Mutating a nanobody against a HicA family toxin

The target is a type II toxin-antitoxin system HicA family toxin from Actinomycetes: MNSKDVRQLIKKLKAQGFEATPTKGGHWLVKKGSVRVTTLPGTPSDPRSLKNCIAALKRHGYTP

The starting nanobody, numbered sequentially along its chain: QVQLQESGGGLVQAGGSLRLSCAASGSTFIFDDMGWYRQAPGKLRELVAAILIDGYTDYADSVKGRFTISRDNAKNTVYLQMNSLKAEDTAVYYCNAEYFEGSRRSDYWGQGTQVTVSS

Predicted starting complex, target first:
Amino acid sequence: MNSKDVRQLIKKLKAQGFEATPTKGGHWLVKKGSVRVTTLPGTPSDPRSLKNCIAALKRHGYTP
Amino acid sequence: QVQLQESGGGLVQAGGSLRLSCAASGSTFIFDDMGWYRQAPGKLRELVAAILIDGYTDYADSVKGRFTISRDNAKNTVYLQMNSLKAEDTAVYYCNAEYFEGSRRSDYWGQGTQVTVSS
């Protein structure tokens, strides 16, 4: 998964009421309202890390 | 104040085409990401297409091969060419633009334009 795939995921999240903000180190902080949901890496190196992030998003209402 | 204005929506027969435009005013910068979202009554808003400043594009699976996103940075405008329209494409289409400055993100939305596809 490359950085453009992460940017695409972020746009899907924005459609569903999440906010994603770039952080130093190339990561993205994802919130829903005032709740911090997860941090997405800008360039994922581990597919299991991404699966864990998606699980957190689903727990907070993300529908893929 | 940055403002996004959509145009080109309307009523069209299934199989037809429309071209949406979204012009930005009040901006002194070129946006990083631009895109189109849509929302049909009773459904979640969904990403339709996105285009990055370097020309990278991505599309929802449901519109691949039928819709084409493009941008004109000199006019600060993003376009959506919609071909082979289907009833399921009926929705309000929203323009979105994003600008990043370090850890700051500026997010701008248009008011939406209705697209109605009749059989």
């Amino acid at each position: 998964m490359n950085s453009k795939d992460v940017r695409q995921l972020i746009k899907k999240l924005k459609a569903q009421g999440f906010e994603a903000t770039p952080t130093k180190g190339g990561h993205w902080l994802v919130k829903k309202g005032s709740v911090r949901v997860t941090t997405l890496p800008g360039t994922p190196s581990d597919p299991r890390s991404l699966k864990n992030c998606i699980a957190a998003l689903k727990r907070h209402g993300y529908t893929p | 104040q940055v403002q996004l204005q959509e145009s080109g929506g309307g009523l069209v027969q299934a199989g037809g085409s429309l071209r949406l435009s979204c012009a930005a005013s009040g901006s002194t910068f070129i946006f990083d990401d631009m895109g189109w979202y849509r929302q049909a009554p009773g459904k979640l808003r969904e990403l339709v297409a996105a285009i990055l400043i370097d020309g990278y594009t991505d599309y929802a699976d449901s519109v691949k091969g039928r819709f084409t996103i493009s941008r004109d940075n000199a006019k600060n405008t993003v376009y959506l060419q919609m071909n082979s329209l289907k009833a399921e494409d009926t929705a309000v289409y929203y323009c979105n633009a994003e600008y990043f400055e370090g850890s700051r993100r500026s997010d701008y939305w248009g008011q939406g334009t209705q697209v109605t596809v009749s059989s």

Nobody measured binding here; every structure and outcome is a computed prediction.

After R105T in CDR3, does the nanobody bind the target more or less avidly? Apparently neither; predicted binding looks about the same. The model cannot place the nanobody reliably with either arginine or threonine, so there are no contacts to compare. The starting design stays.

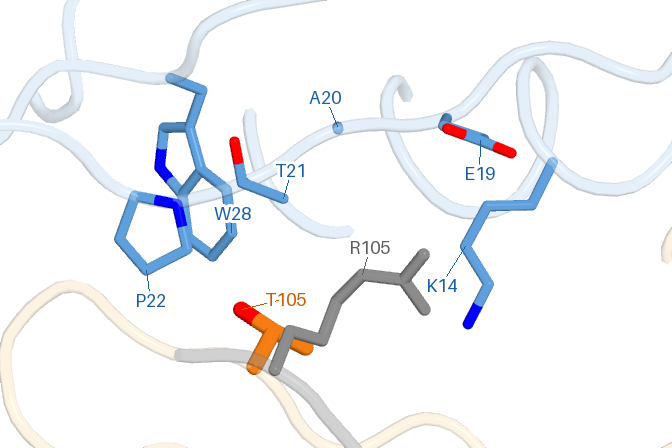
R105T near target K14, E19, T21 and P22, with the old side chain gray, the new one orange and target residues blue. Dashes in these pictures mark polar contacts in a single prediction; the text counts only contacts that most of the models share.

Would you expect L52Y, D54R and Y56L, together in CDR2, to destabilise the complex? No, the complex is likely stabilised, and greatly. A well-defined binding mode emerges, with the nanobody's Y52 lying against R7 and K11 on a target helix, while its R54 and L56 make no lasting contact. Tyrosine can rest its ring along such long basic side chains, but none of the three mutations can be credited alone. All are carried forward.

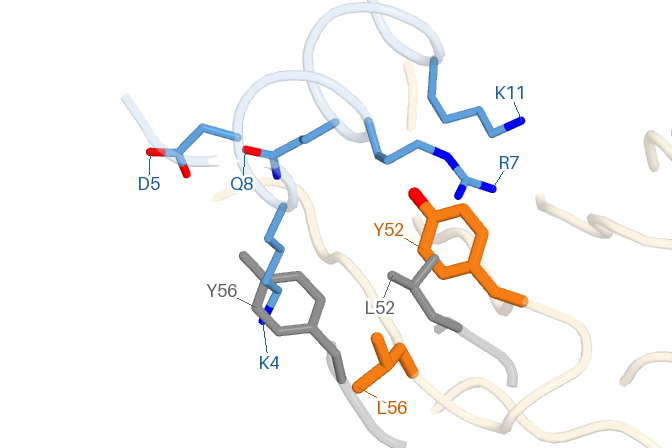
L52Y and Y56L beside target K4, R7, Q8 and K11.

Does D107Q in CDR3 hurt binding? Yes, the prediction is that it hurts badly. The aspartate forms a salt bridge with target K14, and with glutamine the nanobody no longer finds a dependable position. An amide can hydrogen bond but has no charge to offer a lysine, which may be the trouble. D107 stays.

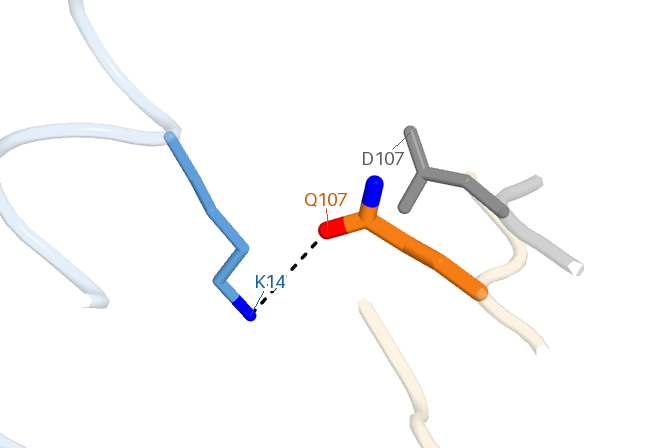
D107Q with target K14.

Compared with the best design so far, does the CDR2 mutant D58N have improved binding? Yes, predicted binding improves. Like the aspartate, the asparagine rests against target K4 and Q8, but it adds a hydrogen bond to the Q8 backbone. Its amide can donate a hydrogen bond where a carboxylate cannot, a plausible source of the gain. The nanobody's L47 also comes to touch target K12, and its L56 reaches target K4. D58N is kept.

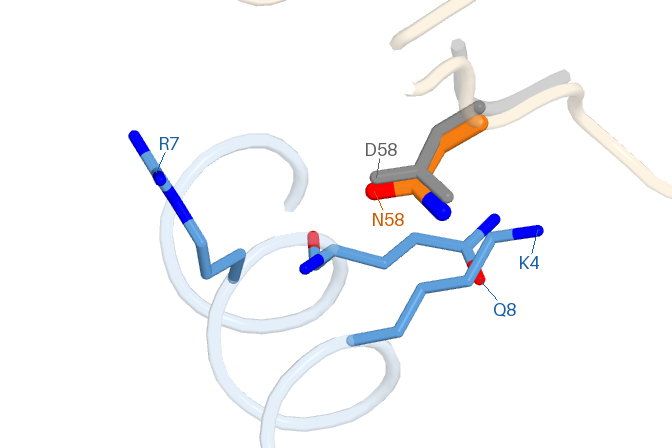
D58N among target K4, R7 and Q8.

Is the nanobody a worse binder after S103D in CDR3? Yes, it is predicted to bind much worse. Serine and aspartate alike only graze target T21 and P22, so the local contacts do not explain the drop. Elsewhere, the nanobody's N58 loses its hydrogen bond to the target's Q8 backbone. S103 stays.

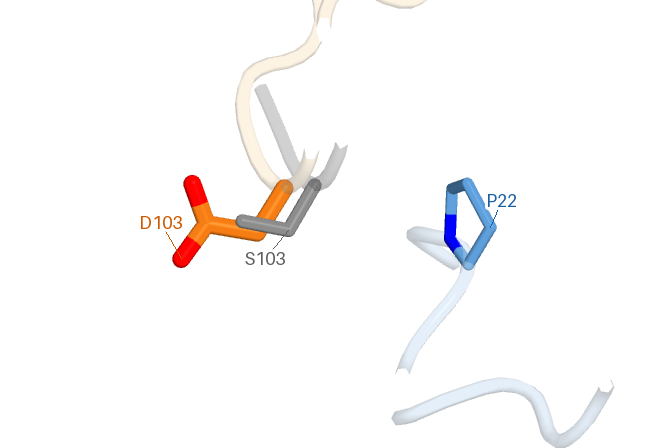
S103D next to target P22.

Would G102M in CDR3 be worth keeping for binding purposes? No, modelled binding declines with it. The glycine just brushes target P22, whereas methionine settles against target T23, and the bond from the nanobody's N58 to the target's Q8 backbone is again lost. Perhaps the loop needs glycine's flexibility more than it needs another contact. G102 stays.

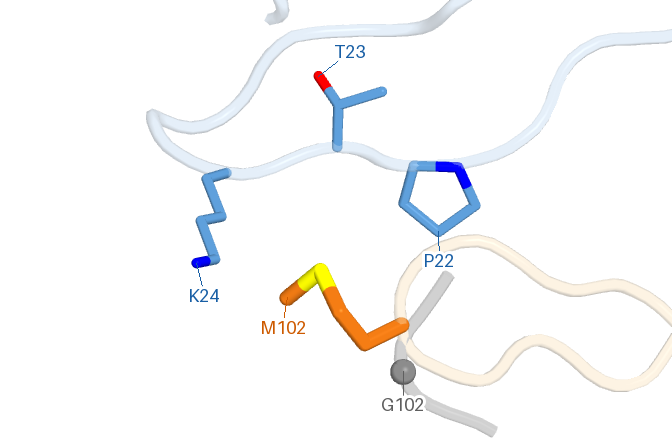
G102M near target P22, T23 and K24.

With D33G in CDR1, is the target bound more or less avidly? Far less avidly, the model suggests. The aspartate makes salt bridges with target R7 and K11 and also leans on K11. Glycine has no side chain to do either, and the predicted arrangement becomes unreliable. An acid facing two basic residues appears to be an anchor, and D33 is retained.

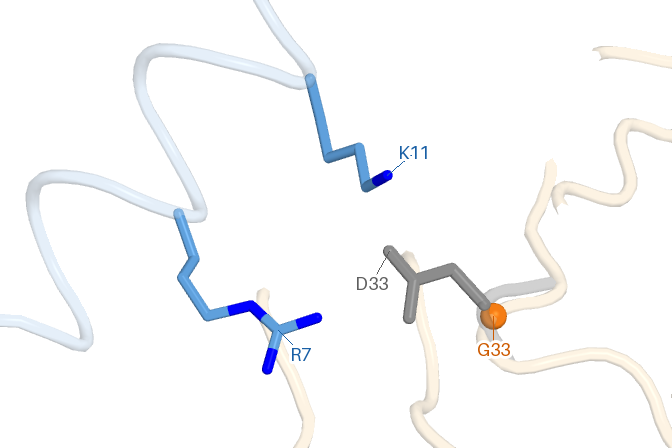
D33G laid onto the earlier design's pose, with target R7 and K11.

Should D107F in CDR3 destabilise the complex? Yes, the complex is likely destabilised severely. The salt bridge to target K14 is given up, and no convincing binding mode remains. An aromatic ring can sit against a lysine, but here it seems no better a substitute for the negative charge than glutamine is. The mutant is dropped.

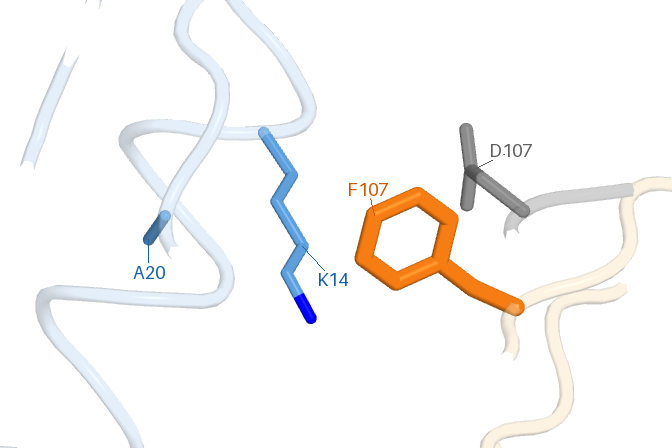
D107F with target K14 and A20.

Does Y52E in CDR2 hurt binding? No, it is predicted to help. Tyrosine only lies against target R7 and K11, whereas glutamate forms salt bridges with both and still packs along K11. Matching their charge probably counts for more than covering them with a ring.

The nanobody's other residues adjust too. Its D33 trades a salt bridge with target R7 for one with K14 and stops packing against K11. Its A50 now touches target K11, and its N58 hydrogen bonds to that lysine while leaving target K4. Y52E joins the best design so far.

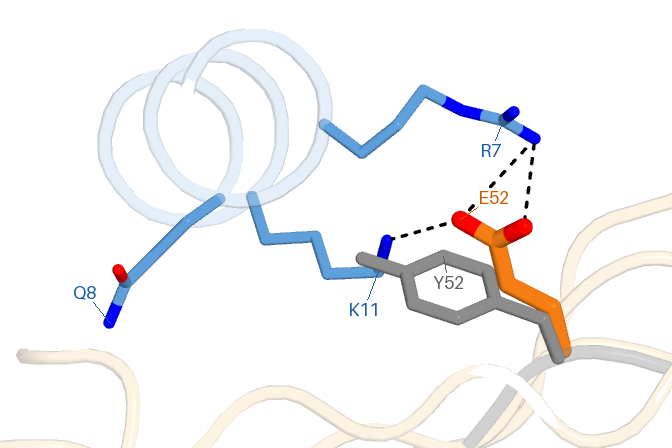
Y52E facing target R7, Q8 and K11.

Against the best design so far, does the mutant with N58L and Y59I in CDR2 and F100N in CDR3 show improved binding? No, predicted binding falls steeply. Leucine at 58 contacts target K4, R7 and Q8 but cannot make asparagine's hydrogen bond to K11. The backbone of nanobody Y59 hydrogen bonds to target Q8, which I59 hardly reaches. The nanobody's F100 covers T21, P22 and W28 on the target's strands, while the smaller, polar N100 holds on to nothing.

The salt bridges from nanobody D33 to target K14 and from nanobody E52 to target K11 also go. New links, including nanobody E98 to target K11 and nanobody R105 to the target's A20 backbone, apparently do not compensate. The blame cannot be divided among the three mutations, and none is kept.

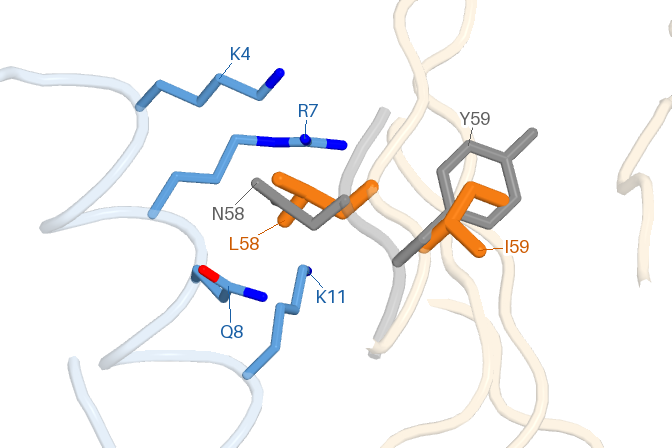
N58L and Y59I beside target K4, R7, Q8 and K11.

Does D33V in CDR1 make the nanobody a worse binder? Yes, far worse by prediction. The aspartate now bridges target K11 and K14, and with valine the model cannot settle on a complex. Having a side chain again does not rescue what glycine loses, which points toward the carboxylate itself. D33 stays.

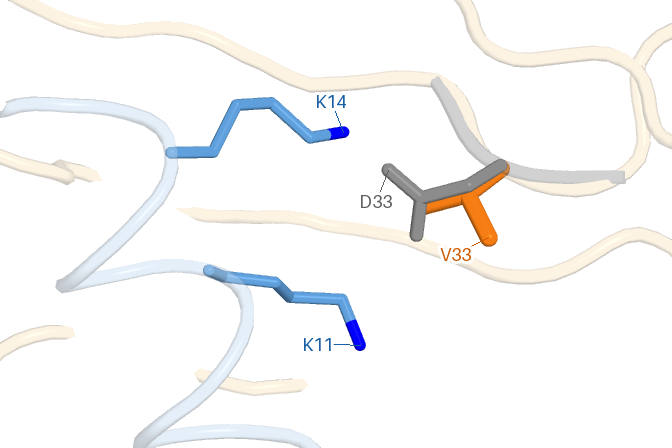
D33V laid onto the earlier design's pose, with target K11 and K14.

If L56F in CDR2 were adopted, would it be worth keeping? No, binding is expected to decline. Leucine packs against target K4, whereas phenylalanine loses that contact and only skims target R7. Both are hydrophobic, so shape may matter here, with the branched leucine fitting the lysine's carbon chain better than a rigid ring. L56 stays.

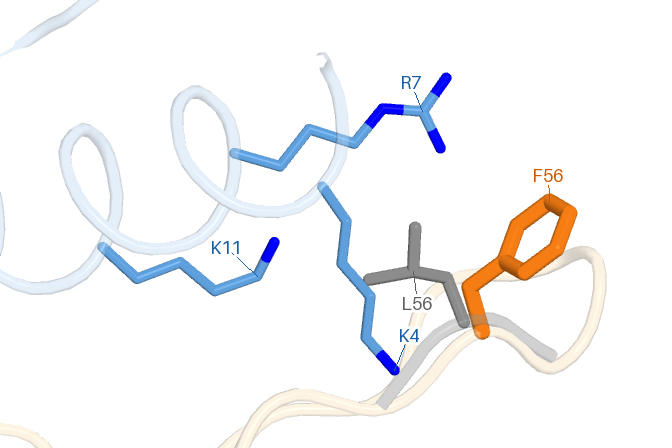
L56F near target K4, R7 and K11.

After E98D in CDR3, does the nanobody bind more or less avidly? Much less avidly, going by the prediction. The glutamate forms a salt bridge with target K14, and the aspartate mutant has no trustworthy placement. The charge is the same and the side chain just one carbon shorter, so reach probably matters as well as charge. E98 stays.

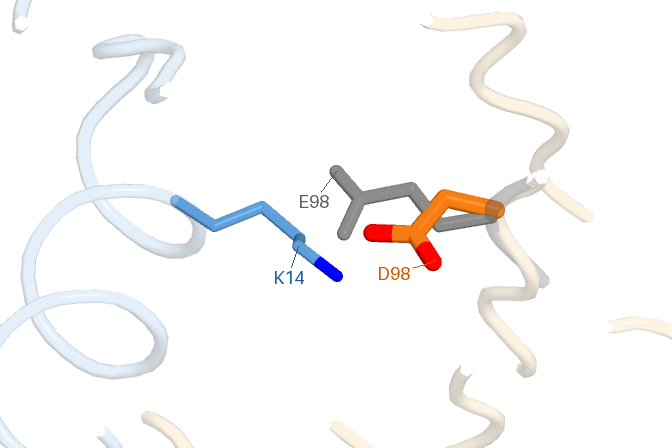
E98D laid onto the earlier design's pose, with target K14.

Would you expect L56K in CDR2 to destabilise the complex? Yes, it is likely destabilised a great deal. Leucine's contact with target K4 disappears, and the new lysine finds no stable partner, perhaps because this basic helix repels it. The nanobody also loses its D33 salt bridge to target K14, along with its E52 salt bridge and N58 hydrogen bond to target K11, although its D107 regains a salt bridge with K14. The mutant is set aside.

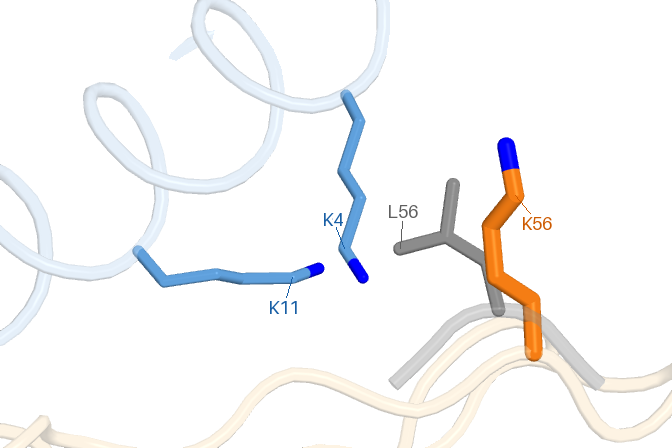
L56K with target K4 and K11.

Does D33Q in CDR1 hurt binding? Yes, modelled binding suffers heavily. Neutral glutamine cannot make the aspartate's salt bridges with target K11 and K14, and the nanobody's position becomes uncertain. Glycine, valine and glutamine differ widely but all lack the negative charge, making it the likeliest requirement. D33 is retained.

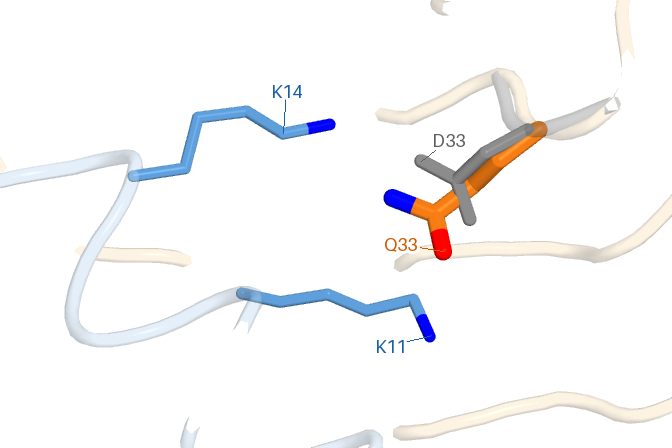
D33Q laid onto the earlier design's pose, with target K11 and K14.

Does the CDR3 mutant R105Y improve on the best design so far? No, predicted binding declines sharply. The arginine lies along target E19 and T21 and forms a salt bridge with E19, despite being close to the like charge of target K14. With tyrosine, no clear binding mode survives, suggesting that this salt bridge matters. R105T makes no difference in the starting design, but there the model has no defined interface to lose. R105 stays.

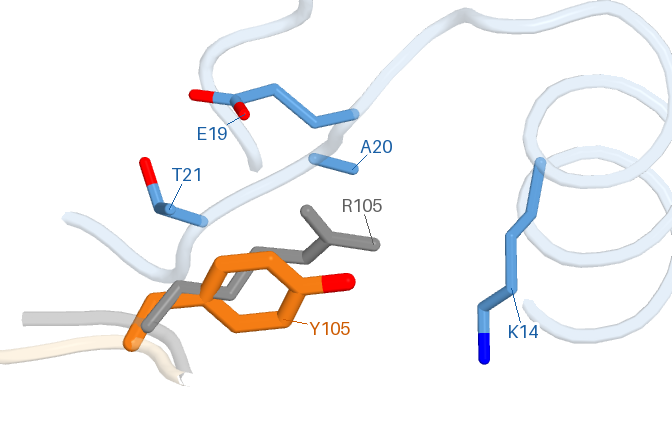
R105Y laid onto the earlier design's pose, with target K14, E19, A20 and T21.

Is the nanobody a worse binder after D107Y in CDR3? Yes, it is expected to bind much worse. The aspartate now makes only glancing contact with target K14, yet tyrosine leaves the complex ill-defined. So light a contact does not explain the loss. Since glutamine, phenylalanine and tyrosine all fare poorly, negative charge near K14 may matter even without a steady salt bridge. D107 stays.

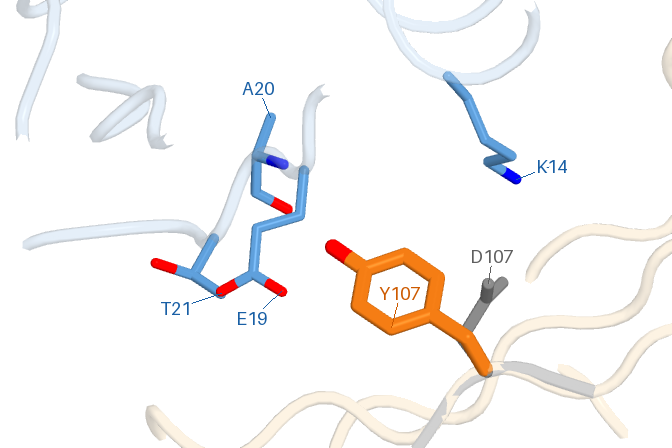
D107Y laid onto the earlier design's pose, with target K14, E19, A20 and T21.

The best design overall carries L52E (by way of tyrosine), D54R, Y56L and D58N, all in CDR2. It is predicted to bind far better than the start, with a confidently modelled interface: QVQLQESGGGLVQAGGSLRLSCAASGSTFIFDDMGWYRQAPGKLRELVAAIEIRGLTNYADSVKGRFTISRDNAKNTVYLQMNSLKAEDTAVYYCNAEYFEGSRRSDYWGQGTQVTVSS

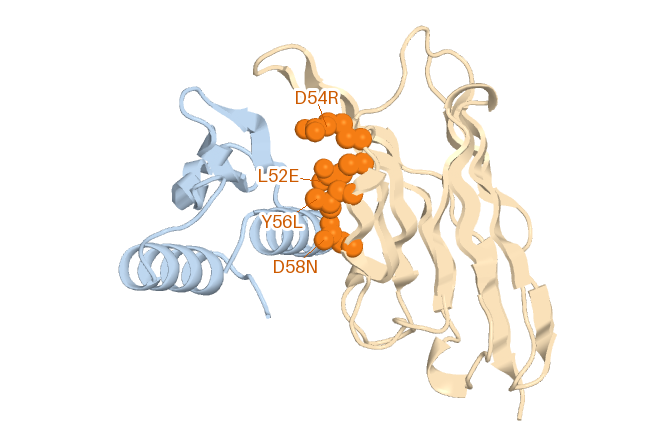
The whole final complex, with the target pale blue, the nanobody pale orange and side chains that differ from the start as orange spheres.

The predictions favor, above all, acids facing the target's basic helix. In the nanobody, that means E52 against target R7 and K11, D33 against target K11 and K14, the full length of E98 against target K14, and D107 nearby. Along the same helix they favor leucine at nanobody position 56, against target K4, and asparagine at 58, against target Q8 and K11.

On the target's strands, the favored design pairs its R105 with target E19 and sets its aromatic F100 over target T21, P22 and W28, though F100 is never changed alone. Nanobody framework residues Y37, R45, L47 and W109 surround target K11, K12, K14 and A15, but their importance is untested.

The predictions argue against removing the nanobody's charge at 33 or 107, shortening the acid at 98, putting lysine or phenylalanine at 56 or tyrosine at 105, and replacing the small G102 and S103 with methionine and aspartate respectively.